# Designing a minibinder for a Bacteroidales GAF domain

A binder at this site has to solve a problem of mixed chemistry: the target's helices present leucine, valine and methionine side chains among lysines and glutamates. Covering the nonpolar groups displaces water, but a charge buried along with them needs a partner.

The target is a GAF domain-containing protein from Bacteroidales: MESKSQKYNCMLKQAVALMEGENNLVSVLSNISALLHDSFPENFWWAGFYFVKNDELILGPFQGPVACTHIKIGRGVCGTAWKEKRTILVADVEQFPGHIACSTLSRSEIVVPVYVADKVWGVIDIDSTQRSAFDGKDQAGLESLAVVLSEKIKSIPNF

The starting binder has 65 residues and three helices: QEEEELSEEEREKVREYAAEFKEAIEEGRKTGNESALLLLAILLVDLFDKDNPDFVREVLREIRQ

Structure prediction before any mutation:
Amino acid sequence: MESKSQKYNCMLKQAVALMEGENNLVSVLSNISALLHDSFPENFWWAGFYFVKNDELILGPFQGPVACTHIKIGRGVCGTAWKEKRTILVADVEQFPGHIACSTLSRSEIVVPVYVADKVWGVIDIDSTQRSAFDGKDQAGLESLAVVLSEKIKSIPNF
Amino acid sequence: QEEEELSEEEREKVREYAAEFKEAIEEGRKTGNESALLLLAILLVDLFDKDNPDFVREVLREIRQ
């Protein structure tokens, strides 16, 4: 029986392996979205990315049901994480002021900013159908992934 | 209630870990981007094995600065 910490350690090693040698950012994020879902299939019901473009968060690669395509700064959990430049951990989305209900099955959510050059490049967004699905170990694990991803994004040539 | 601040000893350990991460990233990039990612992953695994998520988050914040 693996602890949550051991599962995140395995996920981080796999993430680096999936990123190795790949310079197409869409492919990287697509594989990482699948990895996130596969690592925690019950709690990571929706796992994916939004990235900052034209003063909005734009839907990137993901696993799960269809989602909102555009999110304004400060709106929903994702927009709040972007605006406040910190991880937002929501135990019950029904209690989060301004929650954007892109899926009626979502009950809890964690959103982690990904930084490049001290600016928010985008967010990792994870939704669960269970209340209180995420805790400090998820925050630490996902923030660790965000650091690895930040270094990968920096390494990808501009096109 | 305010979150508990790190002790002086804890802050020193945070700075030591963060410096080790920054040095490993720089050293890894001398040999290629993939080496930097691998070294970062190894250090993150080791850090996370301490099973102290608050400490991990503080180290990650320090690395970003």

None of these binders has been made or tested, so every structure and outcome is a prediction. Each variant changes the binder and is compared with the incumbent, the best design so far.

## 1. N33Y + L37Q

Predicted affinity is lower than the starting design's. Loop residue N33 touches target S155, while L37, in helix 2, rests against target V148, E151 and K152. The variant has no reliable placement. Glutamine may be too polar to replace that leucine, though the bulky tyrosine could also contribute.

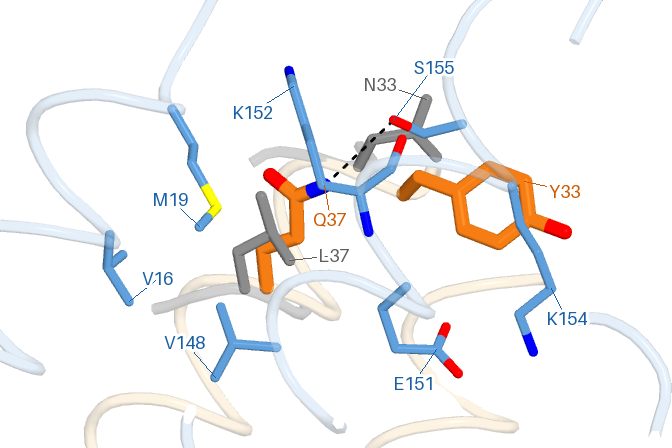
N33Y + L37Q near target V148, E151, K152 and S155, with old side chains gray, new ones orange and target residues blue. These views use one predicted model apiece and draw its polar contacts as dashes; the discussion ignores those that don't recur across predictions.

## 2. E34I + R57P

This pair also lowers predicted affinity. In helix 2, E34 forms a salt bridge with target K152 and a hydrogen bond to the backbone of target G21; isoleucine's side chain can make neither. Proline at 57, opposite target Q139 and A140, may disrupt helix 3. The binding mode becomes uncertain.

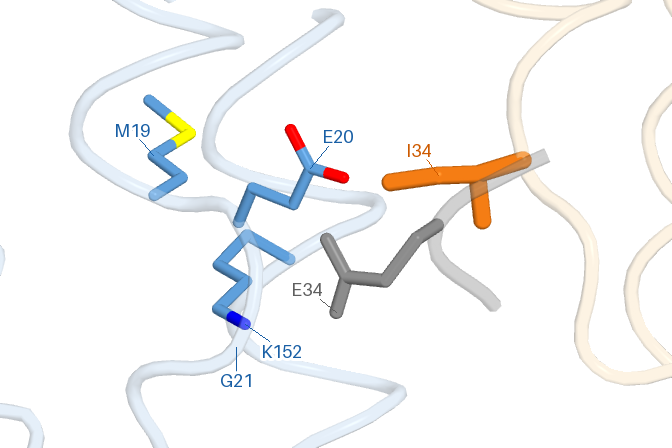
E34I, superimposed on the earlier pose, near target E20, G21 and K152.

## 3. V56A + R57M

Here predicted affinity is lower. Both original helix 3 residues touch target A140, and R57 also reaches Q139. Alanine may leave a gap over A140, but without a dependable model its effect cannot be separated from methionine's.

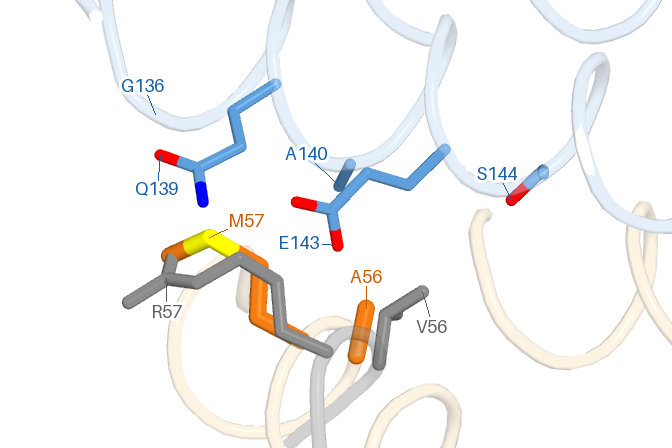
V56A + R57M near target Q139 and A140.

## 4. E34Y + V45L

The result is lower predicted affinity. Tyrosine removes the charge that pairs with target K152, while leucine enlarges a helix 2 residue lying against target N9 and K13. Lost pairing or crowding could be responsible; the pose is too uncertain to tell.

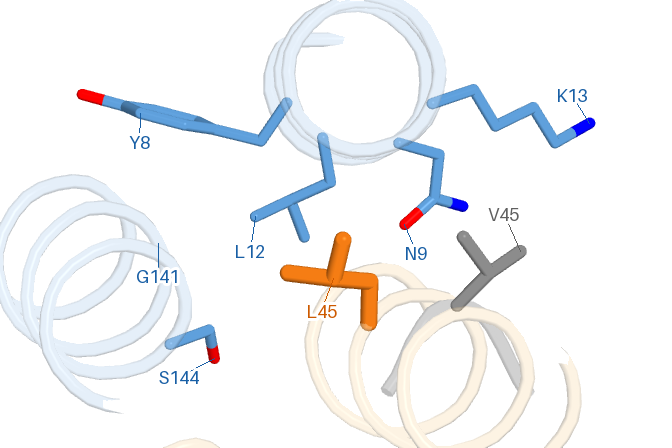
V45L, overlaid on the earlier pose, near target N9 and K13.

## 5. E34D + R57L

Predicted affinity is higher, and this variant becomes the incumbent. D34 preserves the glutamate's contacts with target E20, G21 and K152 using a shorter side chain. L57 likewise keeps the arginine's partners, target Q139 and A140. Elsewhere, binder I25 gains target E151 and F48 gains target S144, while N33 loses target S155 and L40 loses target V148.

Leucine plausibly covers an alanine better than charged arginine does, and aspartate has less flexibility to lose on binding. Both changes carry forward, with the credit unresolved.

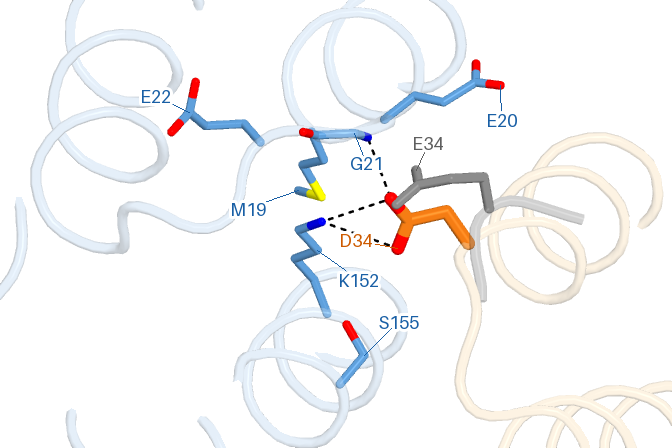
E34D beside target E20, G21 and K152.

## 6. K13I + D34E

With these changes, predicted affinity is lower. Binder position 13, in helix 1, has no lasting contact with the target as either residue, and the restored glutamate makes the same contacts as D34. The contacts do not explain the loss.

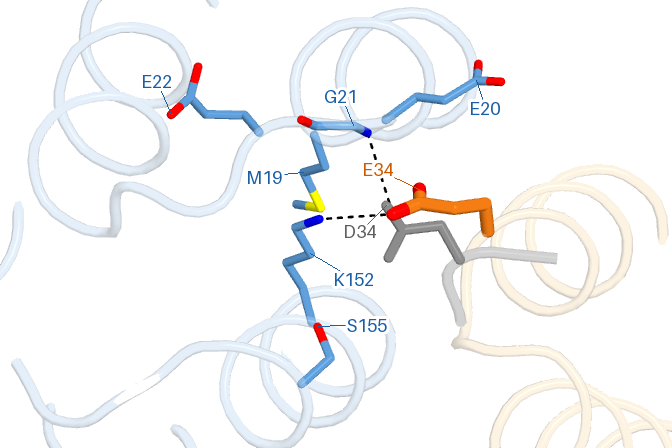
D34E beside target E20, G21 and K152.

## 7. L37F + F48Y

This variant has lower predicted affinity. F37 keeps the leucine's contacts and adds target V16 and E20. Farther along helix 2, Y48 gains a hydrogen bond to the backbone of target K137 but loses target L12 and S144. Binder D34 also slips from target E20, and V45 from target N9. The larger side chains may disturb the helix's seating, so new contacts need not mean a better fit.

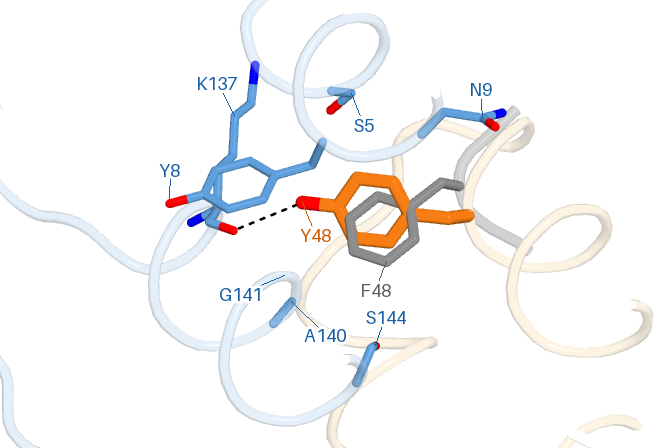
F48Y among target Y8, K137, G141 and S144.

## 8. I25R + I63V

Predicted affinity is essentially unchanged, and the incumbent stays. In helix 1, R25 touches target E151 as isoleucine did, without forming a salt bridge: opposite charges do not pair automatically. Position 63, in helix 3, stays clear of the interface.

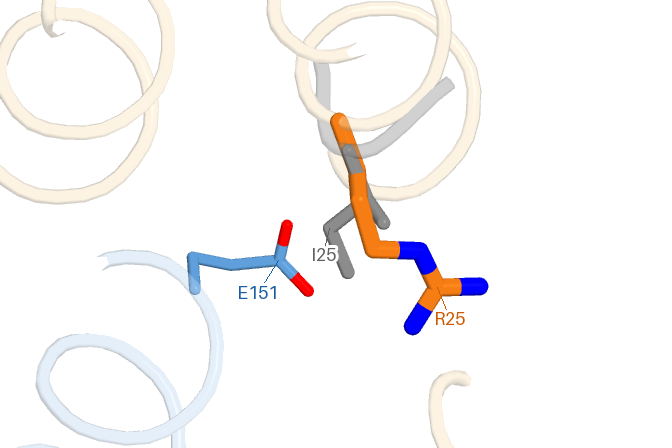
I25R next to target E151.

## 9. L37H + L57R

Predicted affinity is much lower, and no trustworthy pose emerges. The incumbent's L37 nestles against target M19, V148, E151 and K152, while L57 covers target Q139 and A140. Putting polar side chains at both positions probably makes these surfaces costlier to bury.

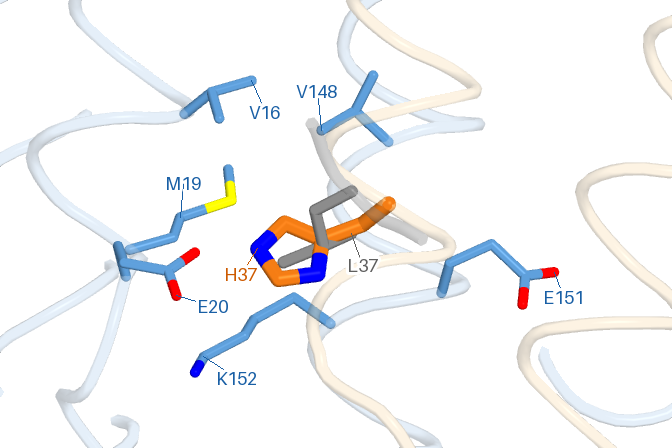
L37H near target M19, V148, E151 and K152.

## 10. L40Q + R61A

Much lower predicted affinity follows. L40, in helix 2, touches only target E151, and R61, in helix 3, has no persistent target partner. So little contact hardly explains the large loss or the uncertain placement. These residues might support the binder's own fold.

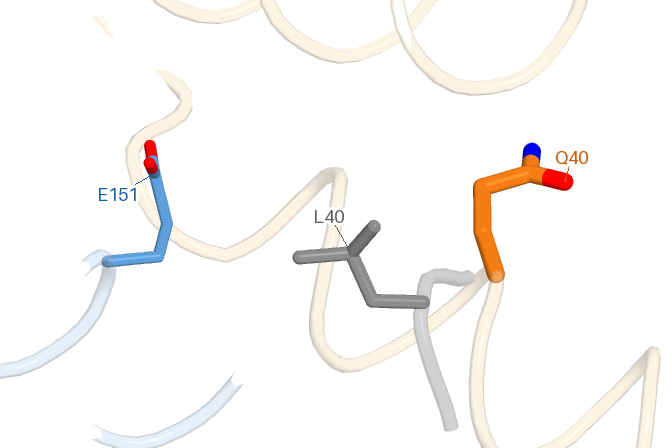
L40Q next to target E151.

## 11. A24I + L57R

For this pair, predicted affinity is lower. Position 24, in helix 1, stays away from the target. R57 merely grazes target Q139 and E143, giving up the leucine's contact with A140, and binder F48 loses target S5 and Y8. This fits a preference for leucine at 57, although I24 could act indirectly.

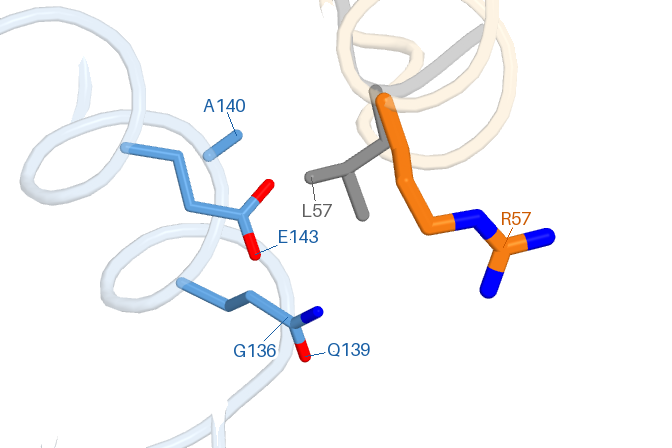
L57R near target Q139, A140 and E143.

## 12. V56A + L57R

Predicted affinity comes out much lower, with an unresolved binding mode. The incumbent's V56 and L57 together cover target A140. Arginine at 57 fares worse here than alongside A24I, suggesting that valine's bulk also matters.

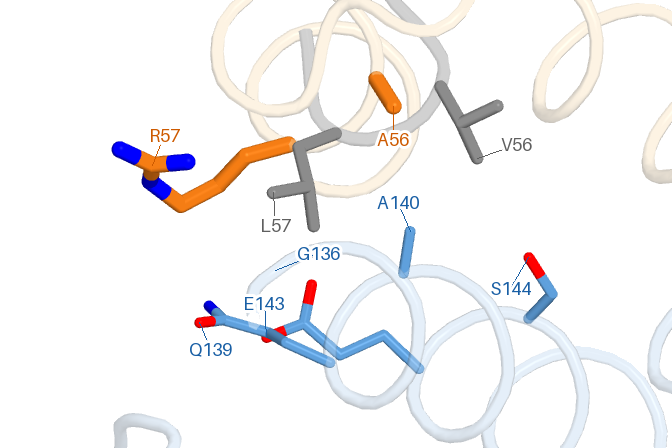
V56A + L57R near target Q139, A140 and E143.

## 13. L44F + L60I

Predicted affinity is much higher, making this the new incumbent. In the middle of helix 2, L44 touches only target S144, whereas F44 also reaches target L12, V147 and V148. In helix 3, I60 keeps target E143 and trades S144 for V147. Neighbors adjust too: binder L37 gains target V16, A41 moves from target V16 to L12, and F48 gains target N9 while losing S5 and A140.

The ring appears to fill nonpolar space between two target helices that leucine left open, with isoleucine closing in beside it. Both changes carry forward, and neither is tried alone.

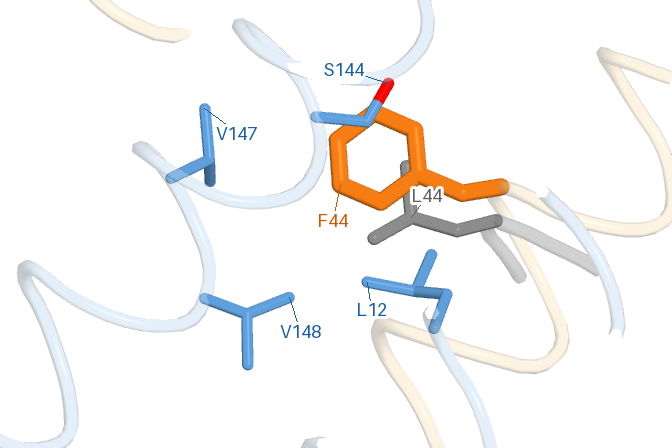
L44F among target L12, S144, V147 and V148.

## 14. I60R + R64K

These changes give much lower predicted affinity and no credible placement. Arginine at 60 might seem a partner for target E143, but it replaces an isoleucine that also covers nonpolar V147. Near the end of helix 3, lysine lacks the flat guanidinium group that may help R64 lie against target Y115.

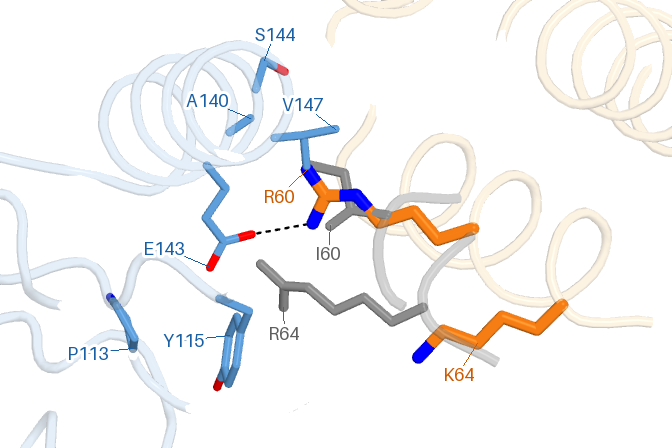
I60R + R64K near target Y115, E143 and V147.

## 15. R29K + D34Y

Again predicted affinity is much lower. R29, in helix 1, forms a salt bridge with target E151 despite the like charge of nearby target K154. Lysine retains that positive charge, whereas tyrosine at 34 cannot form a salt bridge with target K152. The lost acid is thus the likelier cause, though the model is too uncertain to confirm it.

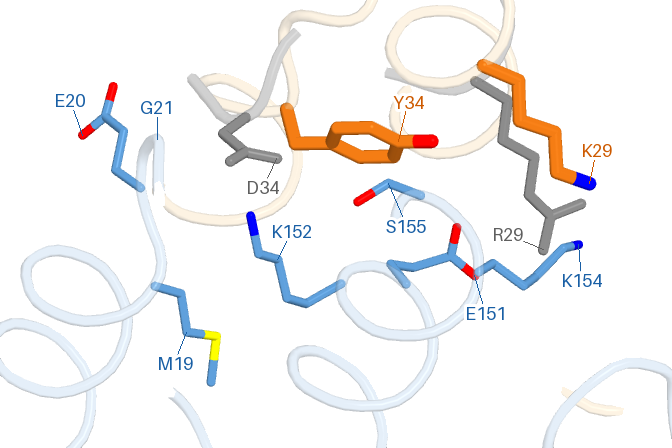
R29K + D34Y, superimposed on the earlier pose, near target G21, E151, K152 and K154.

## 16. R29F + L57I

Predicted affinity is lower. F29 makes no stable target contact, so the salt bridge to target E151 disappears, along with any repulsion from target K154. I57 keeps target Q139 and A140 but misses E143, which the incumbent's leucine reaches. Either loss could matter.

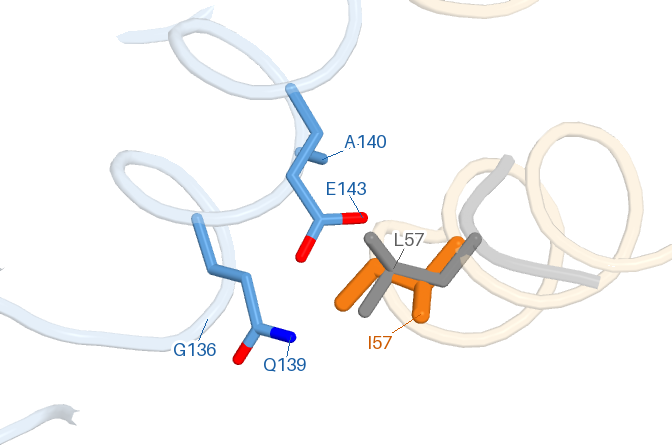
L57I near target Q139, A140 and E143.

## 17. L37A + L57N

The pair yields much lower predicted affinity and an unreliable pose. Alanine is probably too short to span target V16, M19 and V148 as L37 does. Asparagine is near leucine's size but offers a polar amide to target A140.

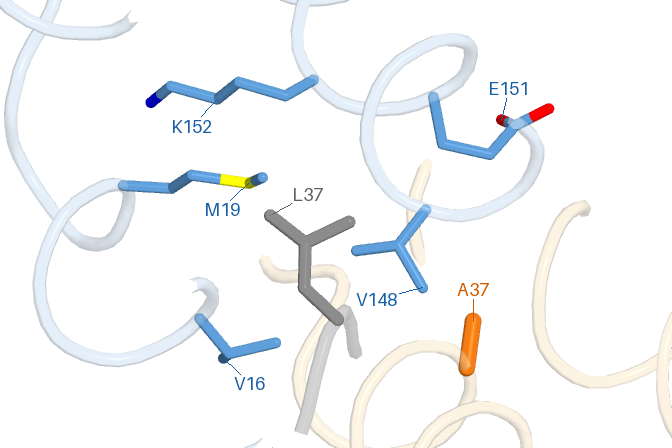
L37A, overlaid on the earlier pose, near target V16, M19 and V148.

## What this target wants from a binder

The best design is variant 13, carrying E34D + L44F + R57L + L60I. Its interface is modelled with confidence, and its predicted affinity is much higher than the starting design's.

Its sequence is: QEEEELSEEEREKVREYAAEFKEAIEEGRKTGNDSALLLLAILFVDLFDKDNPDFVLEVIREIRQ

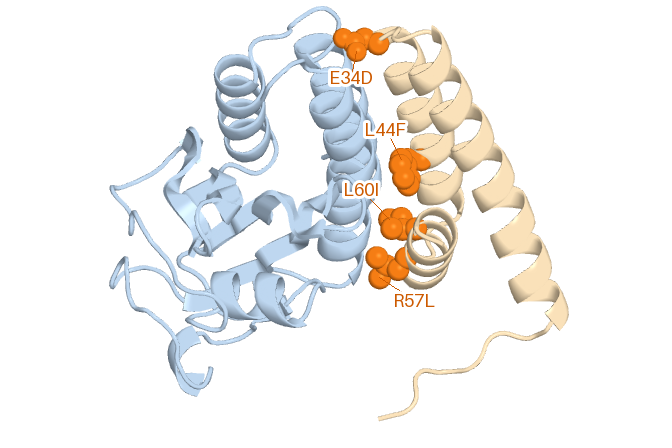
The final complex, with the target pale blue, the binder pale orange and side chains that differ from the start as orange spheres.

The predictions favor a nonpolar face on binder helix 2: L37 against target V16, M19 and V148, F44 reaching target L12, V147 and V148, and F48 beside target Y8, L12 and G141. On helix 3, they favor V56 and L57 over target A140, and I60 against target V147.

Around this core, they favor keeping an acid at binder 34, with aspartate in the best design, for target K152 and the G21 backbone, and R29 for target E151. Binder D49 and D51 pair with target N9 and K137, but are never varied.

Because all changes come in pairs, these preferences are inferences. The predictions argue against polar replacements at binder 37, 40, 57 and 60, shrinking 37 or 56, removing the acid at 34, and enlarging 37 and 48 together. Added bulk looks most useful at 44, where the target offers nonpolar surface to receive it.